Researcher: The target is a bacterial YdhG-like domain-containing protein, with this sequence: MPSEKNFTPIFDQLKKILKEYEPEMVVKTDSSEQYYLDTHKINPVNNKIIFFAATIIKKNYVSFYLMPIYSYPELLNEIPDSLRKRMQGKSCFNFKAPDDDLFQELKILTNKGYQKYKEMDLI

The starting minibinder is: DEEIYRLVEARVKELLEAGKRGAANDLMMAYMFLYGEDPSGGSDYFQRLMELIAEFDDEDADFDDEDQ

Here is the predicted structure of the unmutated complex.
């Protein structure tokens, strides 16, 4: 039984959320299966590149990783339970199907993460 | 650097084999937060961990959100 799930529509929508930030970021990976953004900033404590966000197709779902919510978990205080249920750990959201309402909420959260990082001079 | 990565990779695999995917993701993010990537771009350890987690699966894998 061929059961290749087509996650490309989900990936494309999640990538679209991140593409808004591309002019201010470093695109580390841009493929059919992964889109990965670093900031231009170097963490002064450890002298390493600051990761911003990525989306990647996995075997059973599409993941969206957002570093700002790992660093500042208070950003999650007001997200809806429906989006919170998609979390796997503290910084990853997984999706098996398109959901315009959830993607809009994720877009809002991503922007809050961006603004927090910009405020803290991490972008 | 390689030695730290190998320890993290081994622990990520242990968590995945135990069905603790959330904890595996959190360890990978902690690794990236603490050890990041050099500006020269000589390694891709974060990318390797993402792909390790992405490829770890079986036919009846379910999500576990049990990090209490």
């Amino acid at each position: 039984m061929p059961s290749e799930k087509n996650f490309t529509p989900i990936f494309d929508q999640l990538k679209k959320i991140l593409k808004e930030y591309e002019p201010e970021m470093v695109v580390k990976t841009d493929s059919s299966e992964q889109y990965y953004l670093d900031t231009h900033k170097i963490n002064p404590v450890n002298n390493k590149i600051i990761f911003f966000a990525a989306t990647i197709i996995k075997k059973n779902y599409v993941s969206f990783y957002l570093m700002p919510i790992y660093s500042y978990p208070e950003l999650l205080n007001e997200i809806p339970d429906s989006l919170r249920k998609r979390m796997q750990g503290k910084s990853c959201f997984n999706f098996k199907a398109p959901d315009d309402d959830l993607f809009q909420e994720l877009k809002i959260l991503t922007n809050k993460g961006y603004q927090k990082y910009k405020e803290m001079d991490l972008i | 650097d390689e030695e730290i990565y190998r320890l993290v990779e081994a622990r990520v695999k242990e968590l995945l084999e135990a069905g603790k995917r959330g904890a595996a993701n959190d360890l990978m993010m902690a690794y990236m937060f603490l050890y990041g990537e050099d500006p020269s771009g000589g390694s891709d350890y974060f990318q390797r961990l993402m792909e390790l987690i992405a490829e770890f699966d079986d036919e009846d894998a379910d999500f576990d959100d049990e990090d209490q």

Modeller: All structures and outcomes here are computational predictions, not assay results.

Researcher: The first round is M32R. How does the binder compare with the starting sequence?

Modeller: It is predicted to bind better. In the binder's second helix, M32 rests against target F51 and M67. Arginine keeps both contacts and adds a salt bridge to target D38 and hydrogen bonds to target Y36 and the I49 backbone. Its long stem and charged tip seem to suit this partly oily, partly polar site. M32R enters the parent sequence, our best design so far.

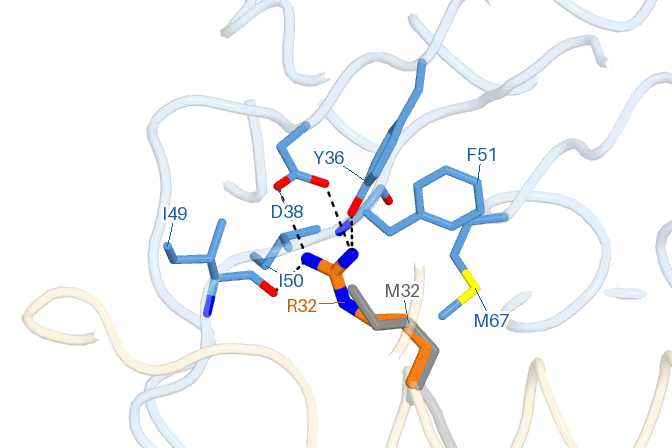
M32R beside target Y36, D38, I49, F51 and M67, with the old side chain gray, the new one orange and target residues blue. The close-ups each come from a single predicted structure, whose polar contacts are dashed; the text counts only contacts that most of the models share.

Researcher: Do I53A and D58Q reduce affinity?

Modeller: Yes, predicted affinity falls, so neither is kept. Binder I53, in the third helix, only grazes the target, as does alanine. The binder's loop residue D58 hydrogen-bonds to target N60 and Y61, whereas glutamine just brushes N60. Either those lost bonds or the smaller side chain at 53 could be responsible.

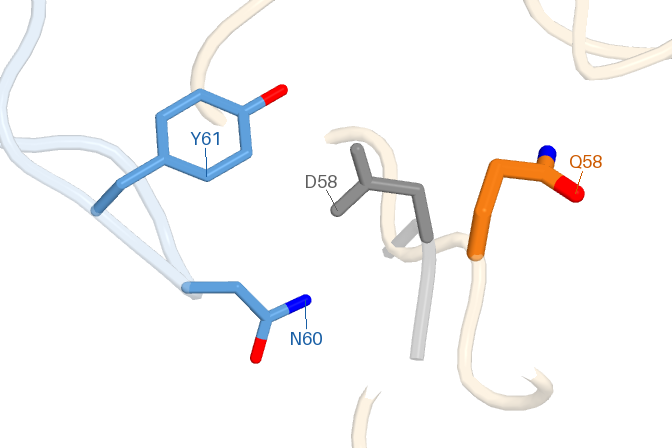
D58Q with target N60 and Y61.

Researcher: How would you rate F46W with F63R?

Modeller: Most likely very harmful to predicted binding, and the parent sequence stays. Tryptophan in the third helix lies against target Y36 and F51, as phenylalanine does. In the binder's tail, F63 touches target R86 and N94, but arginine finds no lasting partner. Charge repulsion from target R86 or crowding by tryptophan might contribute.

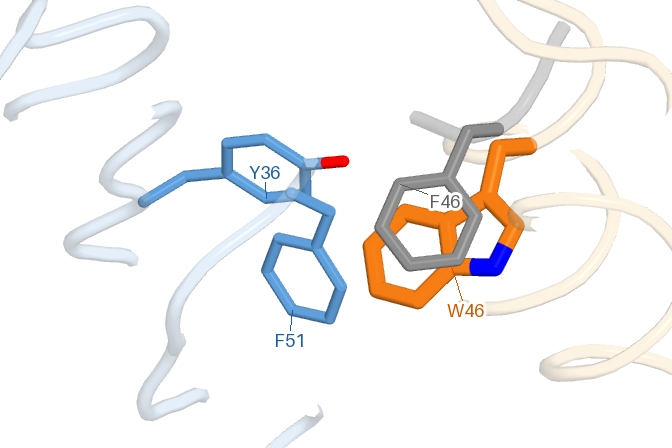
F46W with target Y36 and F51.

Researcher: True or false: with N25W and M28A, the binder no longer binds as well as the parent sequence.

Modeller: True, it is predicted to bind far less well, and both are dropped. In the second helix, binder N25 hydrogen-bonds to target Y65 and Q88, while M28 leans on Y65. The variant cannot be placed reliably, so its contacts are unknown. A bulky tryptophan plausibly disrupts the close polar fit, though alanine's share is unresolved.

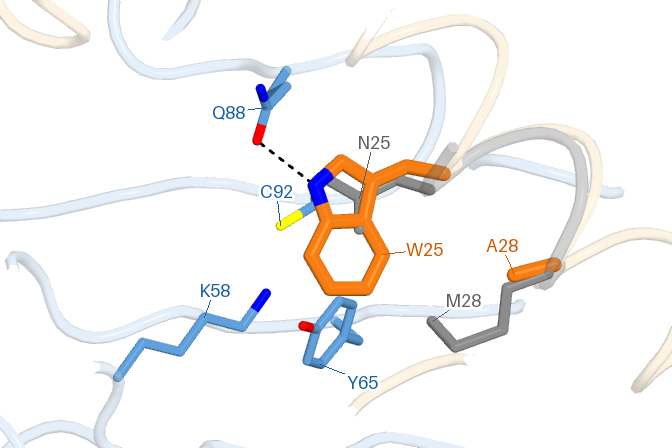
N25W and M28A with target K58, Y65, Q88 and C92.

Researcher: How does S43W compare with the parent sequence?

Modeller: Predicted binding is comparable. Neither serine nor tryptophan holds a target contact from this spot in the third helix. Neighbouring binder D44 gains bonds to target K28 and Y36, without evident benefit. The substitution is not adopted.

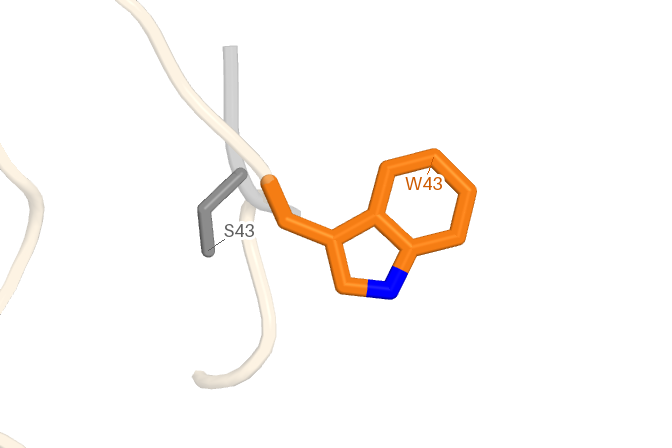
S43W, with no target residue near enough to draw.

Researcher: Do F33M and E37S reduce affinity?

Modeller: No, predicted affinity rises, and both join the parent sequence. In the second helix, methionine preserves phenylalanine's contacts with target M67 and Y70. In the following loop, binder E37 forms a salt bridge with target K28 but sits close to the negative target D38. Serine gives up both, keeps the backbone bond to target I49 and nestles against that residue, while binder D44 pairs with K28. Relief of repulsion may help, but neither substitution is tested alone.

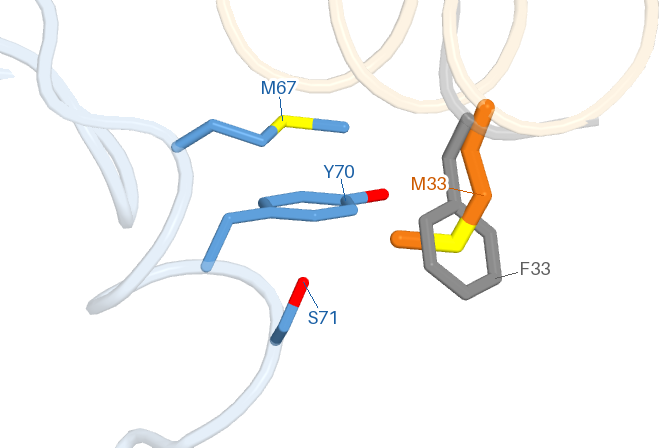
F33M with target M67, Y70 and S71.

Researcher: What is your rating of D38G with F56A?

Modeller: Most likely neutral for predicted binding, so they are left out. These binder loop residues only skim the target, D38 at K48 and I49, and F56 at K59. Their smaller replacements make no stable contact, suggesting that the original side chains contribute little.

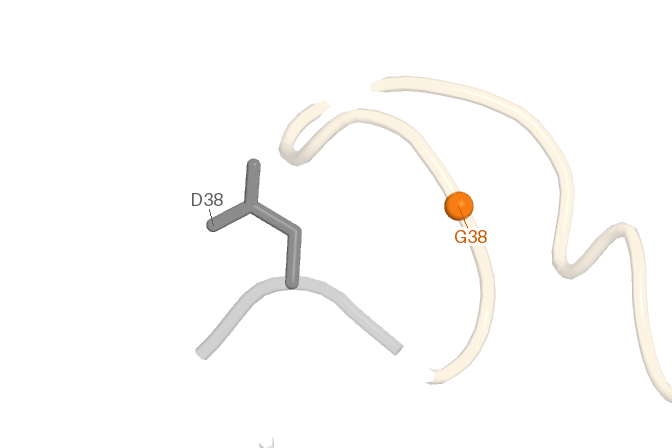
D38G, with the old binder overlaid on the new pose and no target residue near enough to draw.

Researcher: True or false: L34N with D58N weakens binding.

Modeller: False, it is predicted to bind about as well, and the parent sequence stands. Binder position 34, in the second helix, bonds to target N46 through its backbone, which asparagine can also do. At 58, asparagine loses the hydrogen bonds to target N60 and Y61. Those bonds therefore look dispensable, which weakens them as an explanation for the I53A and D58Q result.

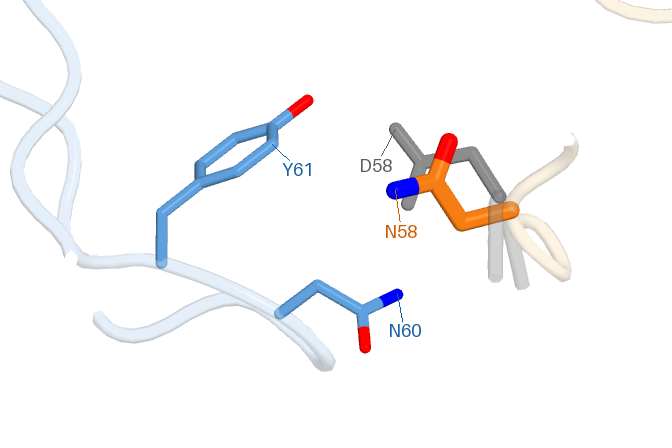
D58N with target N60 and Y61.

Researcher: How does the binder compare after E66N?

Modeller: It is expected to bind comparably. Binder E66, in the tail, has no settled partner. Asparagine reaches the backbone of target G89, but a hydrogen bond from a probably mobile tail may be worth little. It is not kept.

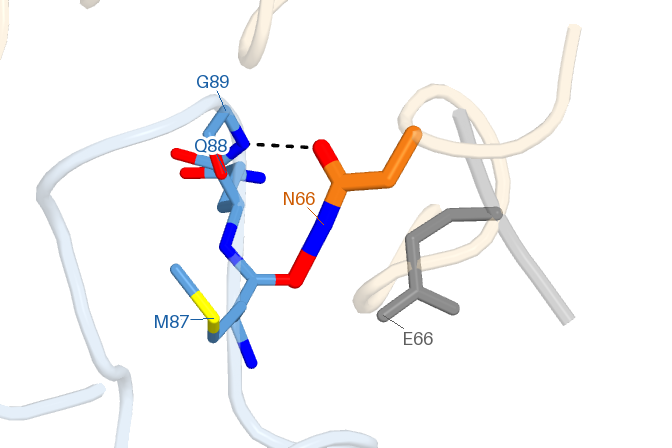
E66N with target M87, Q88 and G89, the old binder overlaid on the new pose.

Researcher: Does E66M reduce affinity?

Modeller: No, predicted affinity holds steady, and the parent sequence keeps E66. Like glutamate, methionine finds no lasting target contact. Charged, polar and oily side chains all fare alike here.

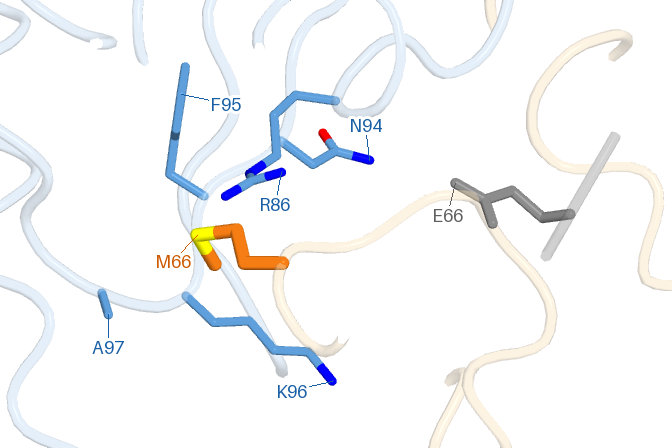
E66M with target R86, N94, F95, K96 and A97, the old binder overlaid on the new pose.

Researcher: How do you rate S37T with A54E?

Modeller: Most likely very damaging to predicted binding, so both are discarded. Threonine loses serine's hold on target I49 and touches target K28 instead. In the third helix, binder A54 fits against target I56 and K58, with a backbone bond to K59. Glutamate still reaches K58 and K59 but loses I56 and forms no salt bridge. Either site may favor a small residue.

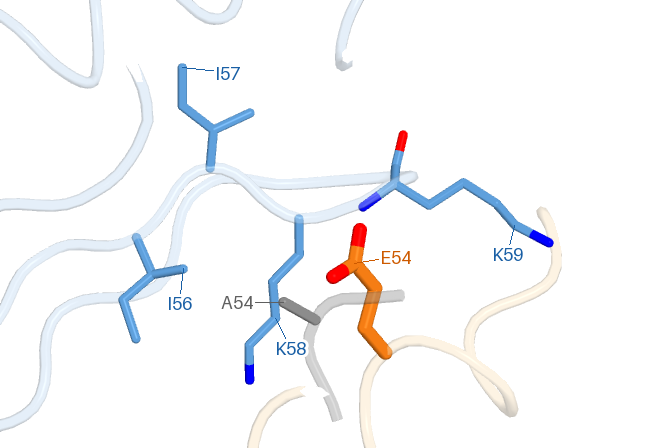
A54E with target I56, I57, K58 and K59.

Researcher: True or false: S43W, on the current parent sequence, weakens binding.

Modeller: False, it is predicted to bind better, and W43 is carried forward. Where serine has no stable contact, tryptophan now lies against target K28 and Y36. Binder S37 also trades its backbone bond with target I49 for bonds to target K28 and D38. The same substitution is neutral before F33M and E37S, so those changes may let the large ring settle, perhaps by freeing K28 from binder E37.

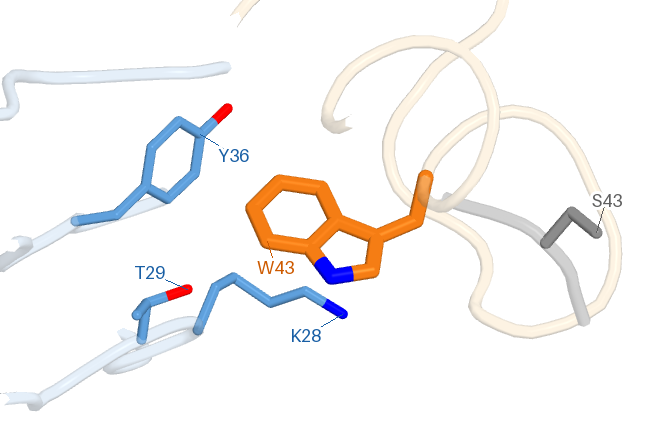
S43W with target K28, T29 and Y36, the old binder overlaid on the new pose.

Researcher: How does R32Y with D62E compare?

Modeller: It is predicted to bind far worse, and neither is retained. Tyrosine still touches target F51 and hydrogen-bonds to target D38, but arginine's salt bridge and its bonds to target Y36 and I49 disappear. Position 62, in the binder's tail, is marginal to the interface either way. Losing arginine's network is the likelier cause, though the pair is not separated.

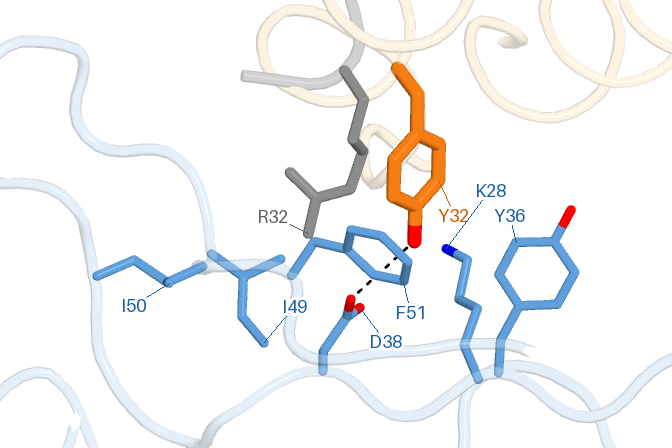
R32Y with target K28, Y36, D38, I49, I50 and F51.

Researcher: Does Q47E reduce affinity?

Modeller: Yes, predicted affinity drops sharply, so glutamine stays. From the third helix, binder Q47 hydrogen-bonds to target Q34. Glutamate bonds to target T29 instead and lies against Q34 and Y36. Meanwhile binder W43 loses target K28, and binder S37 loses target K28 and D38. The added charge, with no hydrogen bond donor, may unsettle this whole patch.

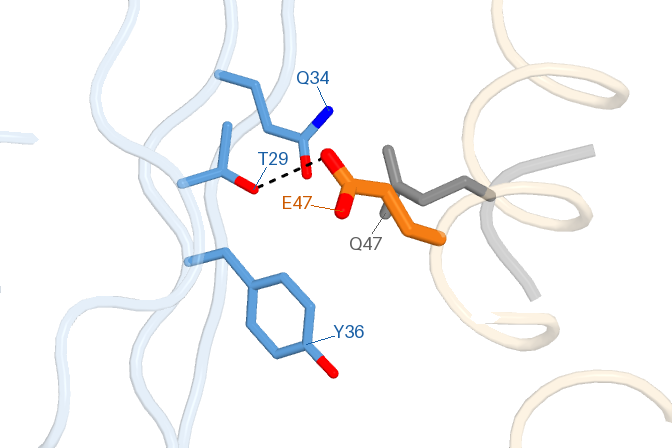
Q47E with target T29, Q34 and Y36.

Researcher: How would you rate M28I with E55M?

Modeller: Most likely neutral for predicted binding, and they are not adopted. Isoleucine gives up methionine's contact with target Y65, which suggests that contact is not essential. Binder position 55, in the third helix, only brushes target K59 with either side chain.

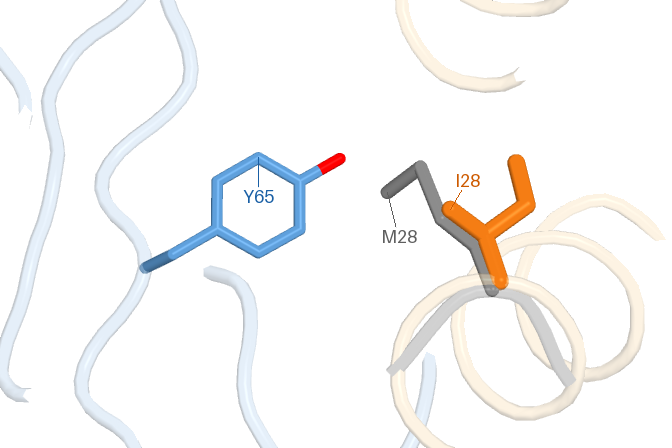
M28I with target Y65.

Researcher: True or false: with W43F, the binder no longer matches the parent sequence.

Modeller: True, it is predicted to bind much less well, so W43 remains. Phenylalanine holds neither of tryptophan's contacts with target K28 and Y36, and binder S37 loses its bonds to target K28 and D38. The smaller ring apparently cannot stand in for tryptophan, although its size alone does not explain so steep a fall.

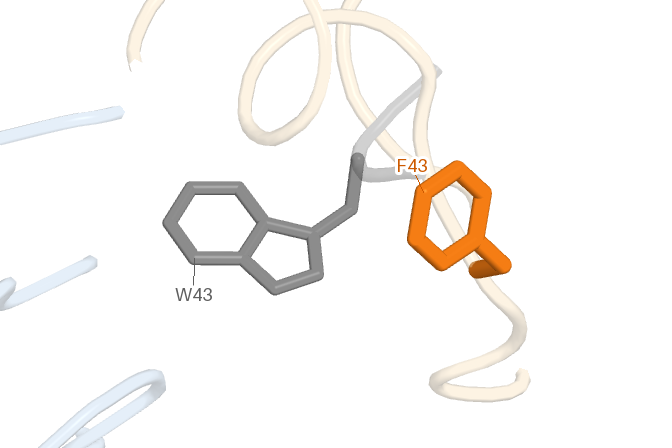
W43F, with the old binder overlaid on the new pose and no target residue near enough to draw.

Researcher: How does the binder compare following E55K?

Modeller: Modelled binding is about the same, and the parent sequence is unchanged. Lysine grazes target K59 just as glutamate does. Even reversing the charge seems to matter little at this edge.

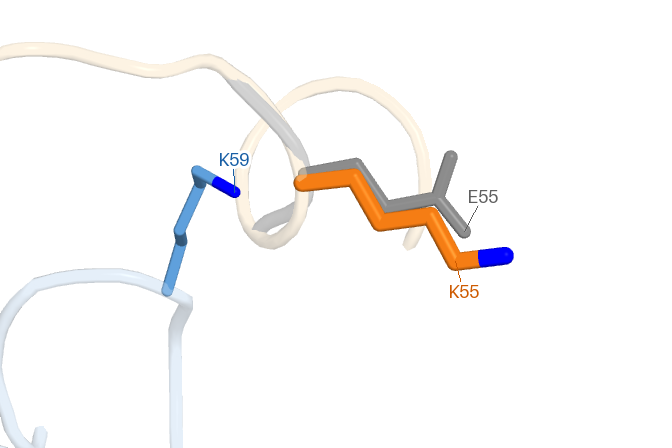
E55K with target K59.

Researcher: Do R21I and E55R reduce affinity?

Modeller: No, predicted affinity increases, and both enter the parent sequence. In the second helix, isoleucine rests on target Q88 as arginine does, while R55 only skims target K59. Binder D58 gains hydrogen bonds to target N60 and Q88. The neutral E55K result hints that R21I matters more, but the contacts leave the cause uncertain.

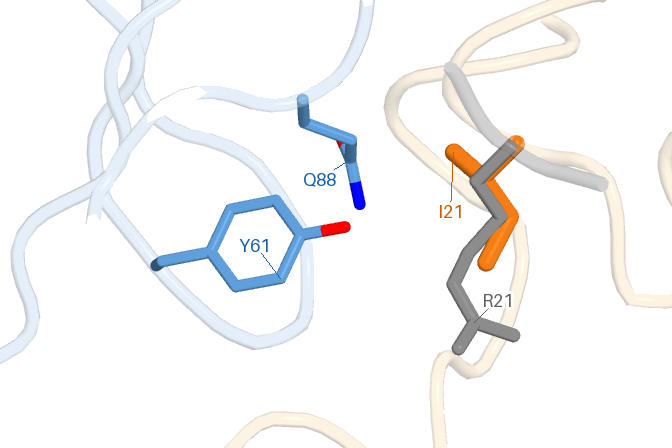
R21I with target Y61 and Q88.

Researcher: What is your rating of I53N with R55Q?

Modeller: Most likely very harmful to predicted binding, and both are dropped. Binder I53 and R55 merely brush target K58 and K59, yet the variant has no dependable placement, so direct contacts offer no explanation. Position 55 tolerates several side chains, while both variants replacing I53 fare worse. Isoleucine may support the binder's own fold, though it is never changed alone.

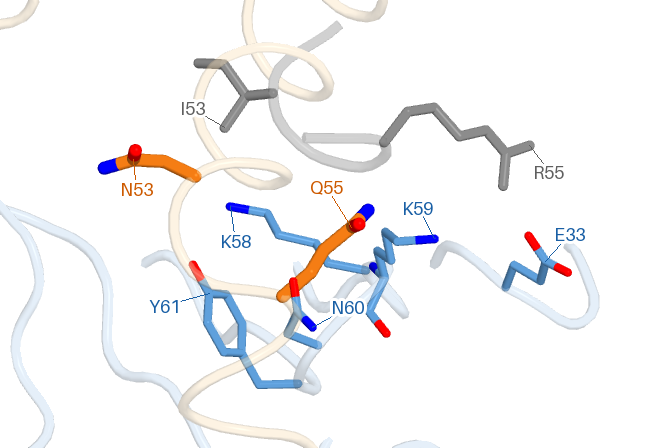
R55Q and I53N with target E33, K58, K59, N60 and Y61, the variant overlaid on the earlier design's pose.

Researcher: Which design is best overall?

Modeller: The one carrying R21I, M32R, F33M, E37S, S43W and E55R. It has a confidently modelled interface and is predicted to bind far better than the start: DEEIYRLVEARVKELLEAGKIGAANDLMMAYRMLYGSDPSGGWDYFQRLMELIARFDDEDADFDDEDQ

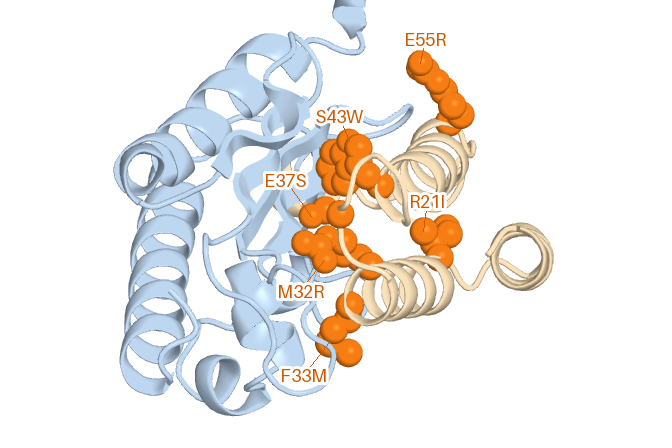
The final complex, with the target pale blue, the binder pale orange and side chains that differ from the start as orange spheres.

Researcher: What does this target want from a binder?

Modeller: The predictions favor a nonpolar centre with well-matched polar groups around it. Binder M29, M33, F46 and M50 cover target F51, Y65, M67, Y70, Y36 and I56. Arginine at binder 32 joins packing on target F51 to a salt bridge with target D38, and binder N25 supplies hydrogen bonds to target Y65 and Q88. Around target K28, Q34 and Y36, the favored binder combination is a small serine at 37, tryptophan at 43 and neutral glutamine at 47, with tryptophan's benefit depending on the surrounding sequence.

They disfavor glutamate at binder 47 and phenylalanine at 43. On the weaker evidence of paired substitutions, they also favor isoleucine at 21 and keeping N25, F46, I53, A54 and F63, and argue against tyrosine at 32 or threonine at 37. Binder positions 38, 55, 56 and 66 appear tolerant, so the predictions give little reason to concentrate on them.